Mutating an antibody against a spore germination domain from Aquiflexum

The target is an immunoglobulin-like spore germination domain from Aquiflexum: MRNHKITIKKIFPNGSLDLSDKGKTEVDPGDTVTWKIGRRSGVKEITGIINNSEINIFSEGPTRVGNSKNWEGTVDPNIPRGSEEEYEIAYTKTGSSANQMFDPKISVRLSFDS

The starting binder is an antibody Fv: VH: QVQLQESGAEVMKPGASVKISCKATGYKSNSNLSEWVKQRPGHGLEWIGEIYPESGYTYYNEKFKGKATFTADTSSNTAYMQLSSLTSEDSAVYYCARKYRAHYYWGQGTTLTVSS VL: DIELTQSPATLSVTPGDSVSLSCRASQSVNSKLHWYQQKSHESPRLLIKYASELMSGIPSRFSGSGSGTDFTLSINSVETEDFGMYFCQQKYDSLRTFGGGTKLEIK

Predicted starting complex, target first:
Amino acid sequence: MRNHKITIKKIFPNGSLDLSDKGKTEVDPGDTVTWKIGRRSGVKEITGIINNSEINIFSEGPTRVGNSKNWEGTVDPNIPRGSEEEYEIAYTKTGSSANQMFDPKISVRLSFDS
Amino acid sequence: QVQLQESGAEVMKPGASVKISCKATGYKSNSNLSEWVKQRPGHGLEWIGEIYPESGYTYYNEKFKGKATFTADTSSNTAYMQLSSLTSEDSAVYYCARKYRAHYYWGQGTTLTVSS
Amino acid sequence: DIELTQSPATLSVTPGDSVSLSCRASQSVNSKLHWYQQKSHESPRLLIKYASELMSGIPSRFSGSGSGTDFTLSINSVETEDFGMYFCQQKYDSLRTFGGGTKLEIK
């Protein structure tokens, strides 16, 4: 069981997010995924991590971790390998209360190789 | 079989308050984003705002601040919108909408009539 | 507010005609522009998301194009079931807005 960290590094001028995984994280069934806000990213808060595809790979969350700024989800231990979810990161910019959206992907690895 | 069922039509007097419900059935989601839309003849569709119960995020169109209040009951999979201090301008059809997976689902609409 | 201007306000056509509906944004919404159909006495139905992505279950005679500020919904060979209102919506800005609509009616 691994934890995969996806850090929001910055906001590009077009409003898209620079993610540490470049929007292409590969996971195994039963892994956890943590979304973090990078220092000086320009992001104030993540307000949602939202499924945007027919396939949902998470059995738990993603939800906010306590009172932190981090979000975490658990990949379904029974999810078929090769499954892919499109999702949305809802966030606010520093100095704004309004949501912005960014649409990355997350995939379940086809093989057991790590 | 995803369905959004809104509460039934309402006839209200000016100055009253009303609470419209939107119950989702036929799915489970870790996201319960709910949006609300107003439609009056001749005025098209107006977006009222949204609620993300999981984060406590709400966003209201400035036109509806103080008019509309969103709440949700995740145990019953139901979103609510309260409209306060009703006037004839509030007479409209009100829709809820929810995102589930790749699709966007709409309730059947709640007709509100405000008259003396 | 991002204003969406739909034109024409009304299209009168005969079944079998091909038509294009315009939606123009007051500023760029990238590709976060969606198209809805609303038939009489029904709730809106999402036809196209992200400017060009046809929703499951929508006939292939519907298509969308554009990005930035200029968007088009095309219906190739209109069928009788297609008459009704068509709305564009942007979800680029947190304040989501709709266009004023185009009525597609039988000539």
């Amino acid at each position: 069981m691994r934890n995969h960290k996806i850090t929001i590094k910055k906001i590009f001028p077009n409003g898209s997010l620079d993610l540490s995984d470049k929007g292409k994280t590969e996971v195994d069934p039963g892994d956890t995924v943590t979304w973090k806000i990078g220092r000086r990213s320009g992001v104030k808060e993540i307000t949602g991590i939202i499924n945007n595809s027919e396939i949902n790979i998470f059995s738990e969350g993603p939800t906010r971790v306590g009172n932190s700024k981090n979000w975490e989800g658990t990949v379904d231990p029974n999810i078929p390998r090769g499954s892919e979810e499109e999702y949305e990161i809802a966030y606010t910019k520093t100095g704004s209360s309004a949501n912005q959206m960014f649409d990355p992907k997350i995939s379940v690895r086809l093989s057991f190789d790590s | 079989q995803v369905q959004l069922q809104e509460s039934g039509a309402e006839v209200m007097k000016p100055g009253a308050s009303v609470k419209i419900s939107c119950k989702a059935t036929g799915y489970k989601s870790n996201s319960n984003l709910s949006e609300w839309v107003k439609q009056r003849p001749g005025h098209g569709l107006e977006w009222i705002g949204e609620i993300y119960p999981e984060s406590g995020y709400t966003y209201y169109n400035e036109k509806f601040k103080g008019k509309a209040t969103f709440t949700a009951d995740t145990s019953s999979n139901t979103a609510y919108m309260q409209l306060s201090s009703l006037t004839s301008e509030d007479s409209a059809v009100y829709y809820c909408a929810r995102k589930y997976r790749a699709h966007y689902y709409w309730g059947q609409g709640t007709t509100l009539t405000v008259s003396s | 507010d991002i204003e969406l201007t739909q034109s024409p306000a009304t299209l009168s056509v005969t079944p079998g005609d091909s038509v294009s509906l315009s939606c123009r944004a007051s500023q760029s919404v990238n590709s976060k522009l969606h198209w809805y159909q609303q038939k009489s006495h029904e709730s809106p139905r999402l036809l196209i998301k992200y400017a060009s992505e046809l929703m499951s279950g929508i006939p292939s005679r519907f298509s969308g194009s554009g990005s930035g500020t200029d968007f088009t919904l095309s219906i190739n060979s209109v069928e009788t079931e297609d008459f009704g209102m068509y709305f564009c919506q942007q979800k680029y800005d947190s304040l989501r807005t709709f266009g004023g609509g185009t009525k597609l009616e039988i000539k």

Heavy-chain residues are marked H: and light-chain residues L:, numbered sequentially along each chain, while target residues have no prefix. All structures and effects on binding here are computed by a predictive model, not measured.

The site spans strand residues T47, I50, E88, A90, T92 and M101 and the neighbouring loops. At the start, CDR-H2 lies across the strands and reaches A98 and N99, CDR-H3 meets the loop from N52 to E54, and the light chain makes hydrogen bonds around M101 and D103. Each round mutates the working design, the best so far, and is compared with it.

Problem: Round 1 tries H:N30L + H:Y57R + L:R96Y. H:N30 in CDR-H1 rests against G61, and L:R96 in CDR-L3 grazes M101. H:Y57 in CDR-H2 lies on T47, T92 and N99 and hydrogen-bonds to the N99 backbone. How does the variant fare?

Solution: Predicted affinity falls sharply. H:R57 forms a salt bridge with E45, the other new residues find no lasting contact, and the pose moves, taking H:S55 off T47. The salt bridge may be a poor trade for the ring's packing, though all three mutations could contribute.

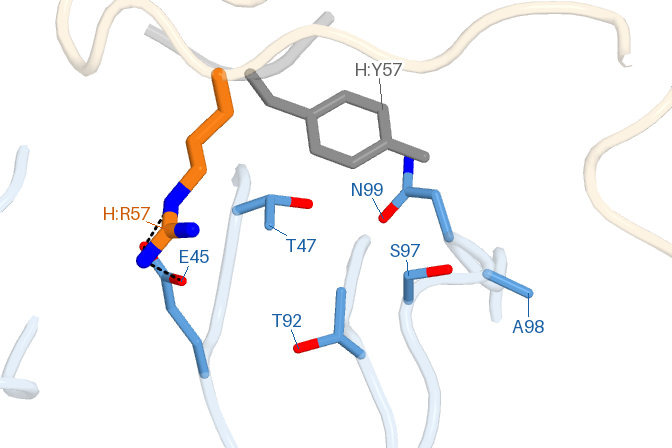
H:Y57R near E45, T47, T92 and N99, with the old side chain gray, the new one orange and target residues blue. Here and below, any dashes link polar atoms that lie close in one sampled model; the text counts only contacts that most of the models share.

Problem: In round 2, H:Y52E + H:Y57T replaces two CDR-H2 tyrosines. H:Y52 covers I50, A90 and M101, and H:Y57 spans T47, T92 and N99. What follows?

Solution: There is a large fall in predicted affinity, and the antibody can no longer be placed reliably. Removing both rings and putting a charge beside nonpolar residues probably undermines the packing.

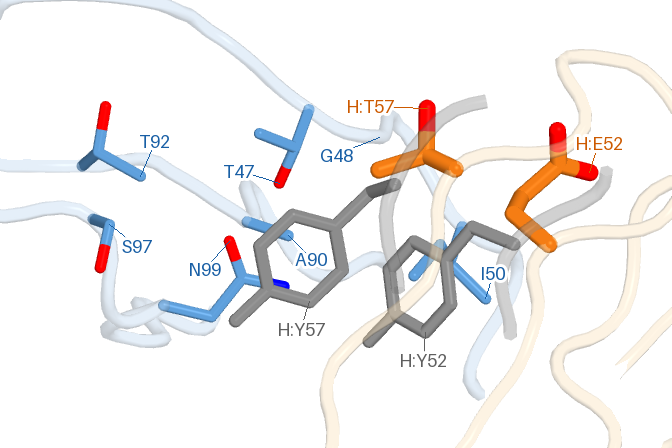
H:Y52E + H:Y57T overlaid on the earlier pose, with T47, I50, A90, T92 and N99.

Problem: Round 3 brings H:N30T + H:Y57Q, altering the contact with G61 and the tyrosine over T47, T92 and N99. Which way does the prediction go?

Solution: Predicted affinity falls steeply, with no dependable pose. Glutamine can hydrogen-bond but lacks a broad aromatic face, a plausible cause that this pair does not isolate.

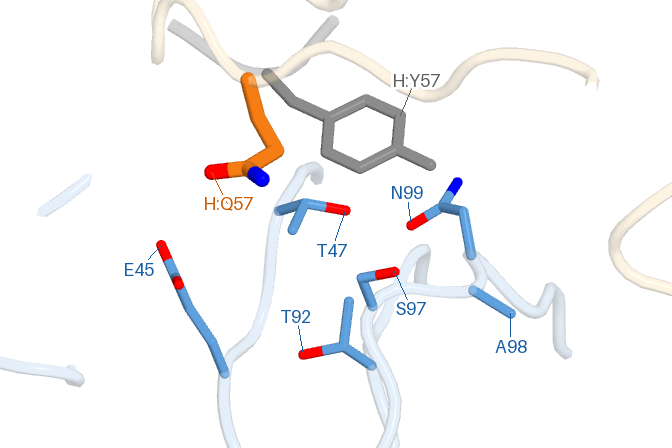
H:Y57Q beside T47, T92 and N99.

Problem: Round 4 reverses a charge in CDR-L2 with L:E53R. The glutamate has no lasting contact with the target. Does it matter?

Solution: Predicted affinity rises, and this becomes the working design. L:R53 makes a salt bridge with E86. A long, positive side chain likely suits this acidic part of the target better than another carboxylate.

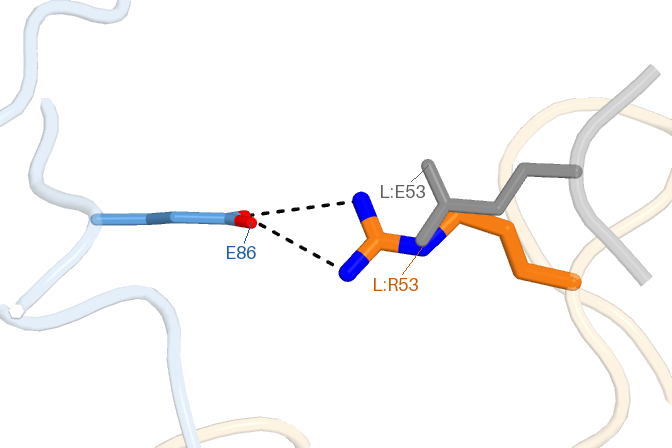
L:E53R and target E86.

Problem: H:N30 now touches G61 and T63, while H:E54 in CDR-H2 only brushes T63, R64 and W71. What does H:N30D + H:E54H do in round 5?

Solution: Predicted affinity stays about level, so the working design stands. H:D30 hydrogen-bonds to N56 in place of the old packing, and H:H54 skims T63. These modest exchanges may simply balance out.

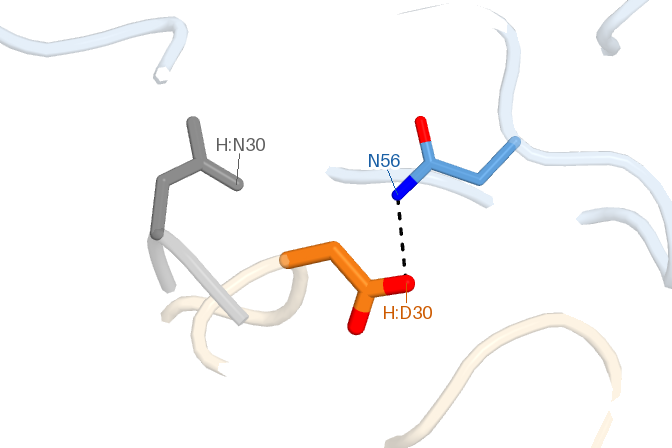
H:N30D near N56, with the earlier binder overlaid on the new pose.

Problem: Round 6 tests H:Y57F + H:Y59I + L:S94N. H:Y57 contacts T47, T92, A98 and N99, and H:Y59 in CDR-H2 leans on A98. Both H:Y57 and L:S94 in CDR-L3 hydrogen-bond to the N99 backbone. What is the effect?

Solution: Predicted affinity falls a long way. H:F57 keeps T47 and T92, but H:I59 has no steady partner and L:N94 only grazes S97. The hydrogen bonds to the N99 backbone are gone, so the combination probably loosens the hold on this loop.

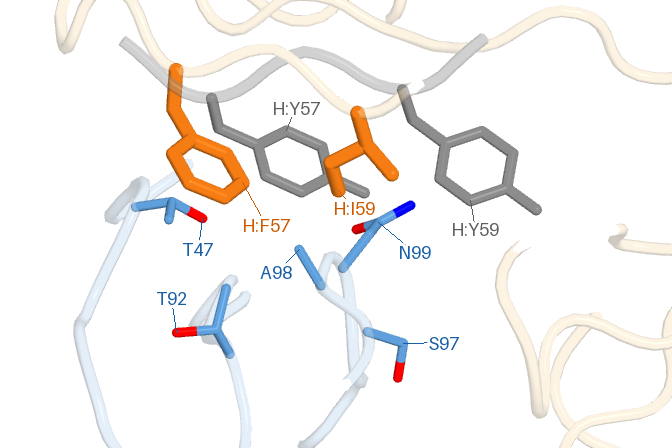
H:Y57F + H:Y59I with T47, T92, A98 and N99.

Problem: Round 7 pairs H:Y57T + H:R101Y. H:Y57 bridges the strands and the N99 loop, while H:R101 in CDR-H3 lies against target E54 and hydrogen-bonds to its backbone. How does this compare?

Solution: A steep fall in predicted affinity leaves the pose uncertain. Threonine is probably too short to span the tyrosine's contacts, and losing a positive charge near E54 may add to the cost.

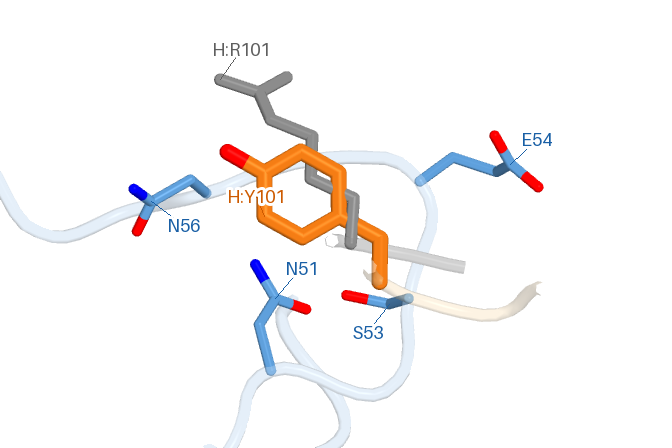
H:R101Y near N51, S53, E54 and N56.

Problem: Round 8 makes H:N30T + H:Y104W. H:N30 sits against G61 and T63, and H:Y104 in CDR-H3 has no persistent target contact. What happens?

Solution: Predicted affinity rises, and both mutations join the working design. H:T30 lightly touches G61 and P62, H:W104 stays off the target, and L:K32 gains a salt bridge with D103. The contacts do not clearly explain the gain or assign it to either mutation. Still, H:N30T is tolerated here, which points to H:Y57Q as the trouble in round 3.

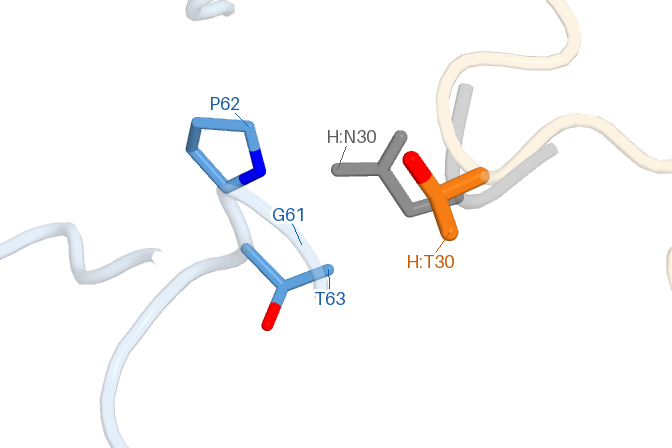
H:N30T beside G61, P62 and T63.

Problem: H:Y52F, in round 9, removes the hydroxyl from the ring lying on I50 and A90. How does the prediction respond?

Solution: Predicted affinity hardly moves, and tyrosine stays. H:F52 still covers I50 and A90 and also touches T47, suggesting that the ring does the work.

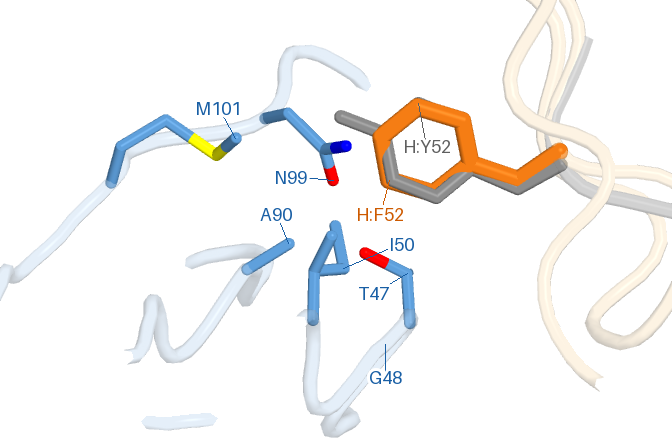
H:Y52F with T47, I50 and A90.

Problem: H:S55 in CDR-H2 touches T47 and W71 and hydrogen-bonds to the T47 backbone. What comes of adding a methyl group with H:S55T in round 10?

Solution: Predicted affinity is essentially unchanged, and the mutation is not kept. H:T55 preserves the hydrogen bond and the W71 contact, so there appears to be room for a small branched side chain.

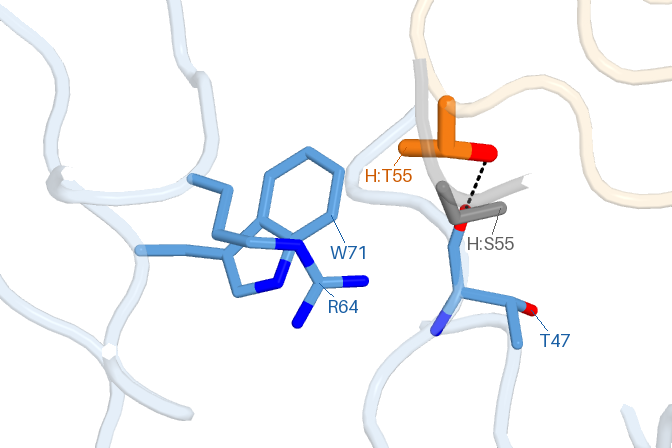
H:S55T near T47, R64 and W71.

Problem: Round 11 combines H:S55R + H:Y57W + H:K99R. H:S55 and H:Y57 both contact T47. H:K99 in CDR-H3 lies against I50, hydrogen-bonds to N52 and forms a salt bridge with E88. What do three larger side chains do?

Solution: Predicted affinity falls heavily, and no convincing pose emerges. Crowding is a likely cause, perhaps with repulsion between H:R55 and R64, but the mutations cannot be separated.

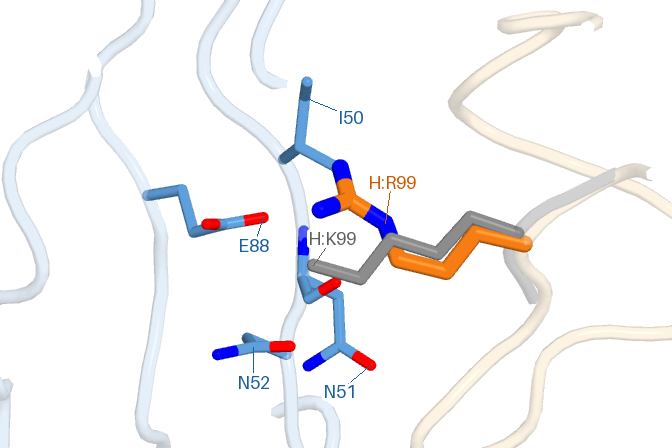
H:K99R overlaid on the earlier pose, with I50, N52 and E88.

Problem: Round 12 puts in small polar residues with H:Y52S + H:Y59N, where the tyrosines cover I50 and A90, and A98, respectively. What is the result?

Solution: The fall in predicted affinity is large. H:N59 still reaches A98, but H:S52 loses steady contact, and L:S94 gives up its hydrogen bond to N99. Since phenylalanine serves at H:52, uncovering the nonpolar patch is the likelier cause.

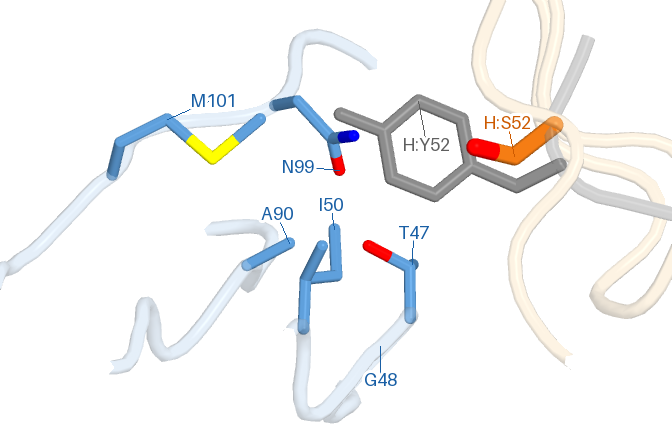
H:Y52S with T47, I50 and A90.

Problem: Round 13 tries H:S55V + H:K99P + L:S94A. H:S55 hydrogen-bonds to the T47 backbone, H:K99 pairs with N52 and E88, and L:S94 hydrogen-bonds to the N99 backbone and Q100. What happens when all three become nonpolar?

Solution: Predicted affinity rises, and the trio enters the working design. H:V55 packs against E45, T47 and R64, while H:P99 just brushes I50 and L:A94 brushes A98 and N99. Nearby, H:L33 settles on I50 and H:E54 on T63. Closer packing may outweigh the lost polar bonds, which compete with water anyway, but no single mutation can be credited.

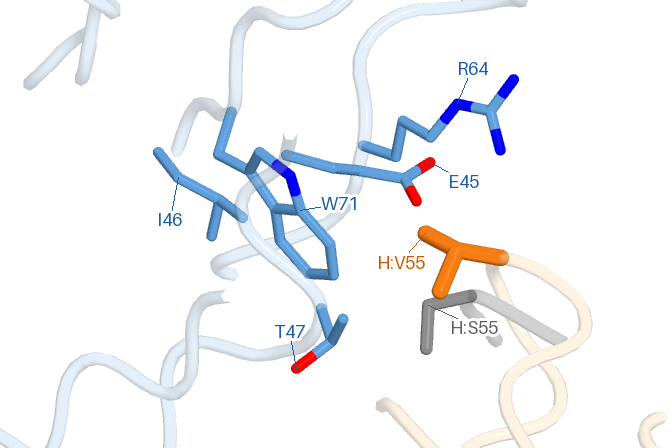
H:S55V among E45, T47, R64 and W71.

Problem: Round 14 introduces H:E54L + H:G56D + L:N30G. H:E54 now lies against T63, R64 and W71 and hydrogen-bonds with R64. H:G56 in CDR-H2 and L:N30 in CDR-L1 have no regular target contact. How does this set do?

Solution: Predicted affinity falls greatly, and the pose becomes unreliable. Glycine allows backbone angles that other residues resist, so replacing or adding one could reshape a loop. Lost contacts at H:54 are another possibility.

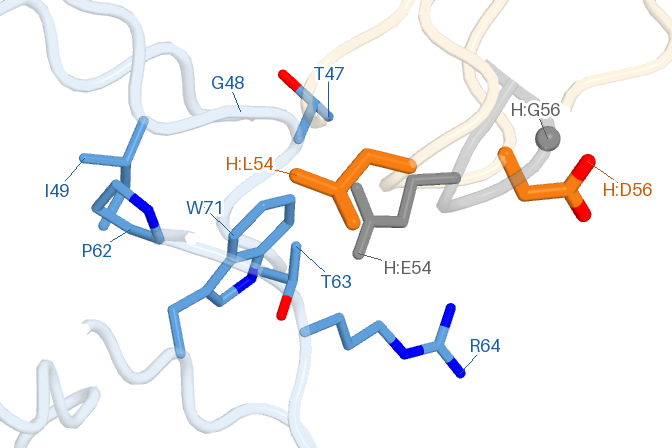
H:E54L + H:G56D overlaid on the earlier pose, with T47, T63, R64 and W71.

Problem: L:A94 is in light contact with A98 and N99. What does the bulkier L:A94I do in round 15?

Solution: Predicted affinity falls markedly. L:I94 does pack against A98 and N99, but H:Y59 loses A98 and H:L33 loses I50. The extra bulk probably disturbs the heavy chain's fit, consistent with round 6, which also enlarged this residue.

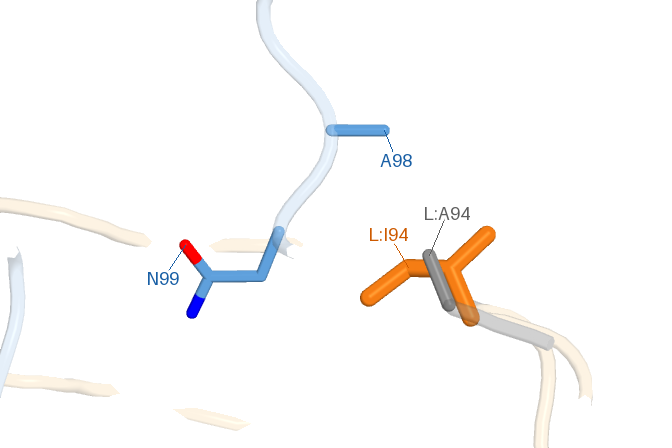
L:A94I beside A98 and N99.

Problem: Round 16 takes H:E54L alone, replacing the glutamate that contacts T63, R64 and W71. What is its own effect?

Solution: Predicted affinity holds roughly steady, and the working design is retained. H:L54 touches W71 and keeps a hydrogen bond to R64 through its own backbone, so the carboxylate seems dispensable. The fall in round 14 therefore probably involves H:G56D, L:N30G or their combination with leucine.

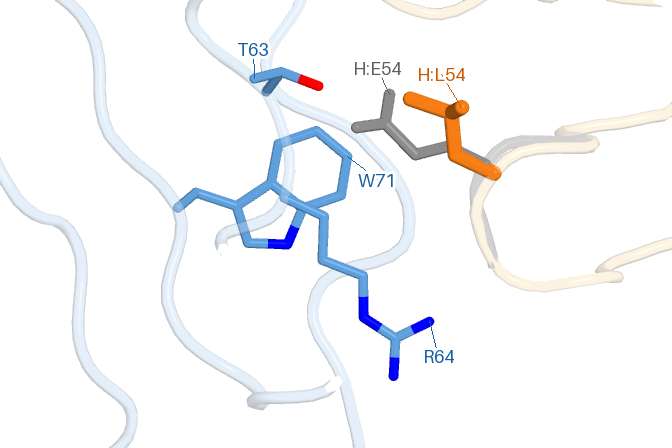
H:E54L with T63, R64 and W71.

The best design overall comes from round 13 and carries H:N30T + H:S55V + H:K99P + H:Y104W + L:E53R + L:S94A. Its predicted affinity is far above that of the start, and its interface is modelled with confidence.

Its sequence is: VH: QVQLQESGAEVMKPGASVKISCKATGYKSTSNLSEWVKQRPGHGLEWIGEIYPEVGYTYYNEKFKGKATFTADTSSNTAYMQLSSLTSEDSAVYYCARPYRAHWYWGQGTTLTVSS VL: DIELTQSPATLSVTPGDSVSLSCRASQSVNSKLHWYQQKSHESPRLLIKYASRLMSGIPSRFSGSGSGTDFTLSINSVETEDFGMYFCQQKYDALRTFGGGTKLEIK

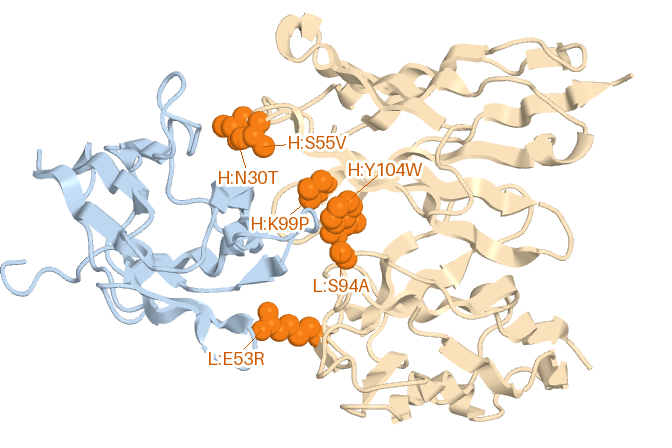
The whole final complex, with the target pale blue, the binder pale orange and side chains that differ from the start as orange spheres.

Against this target, the predictions favor an interface built on CDR-H2 rings. H:52 wants tyrosine or phenylalanine over I50 and A90. H:57 appears to want tyrosine, whose ring and hydroxyl can link T47 and T92 to the N99 loop. Every variant replacing it has much lower predicted affinity, though it is never mutated alone. H:Y59 supports this patch at A98.

Around that core, the predictions favor arginine at L:53 facing E86, a compact residue such as valine at H:55, and a small one at L:94. The best design also keeps H:R101 against target E54, and L:K49 and L:Y50 hydrogen-bonding to N52. H:54 tolerates different side chains, and H:99 can be proline, at least with its companion mutations, so the E88 salt bridge is not essential in the model.

The predictions argue against trading the central rings for small or charged residues and against adding bulk at L:94. More tentatively, they warn against enlarging several interface residues at once, or moving glycines in or out of loops even where these do not touch the target.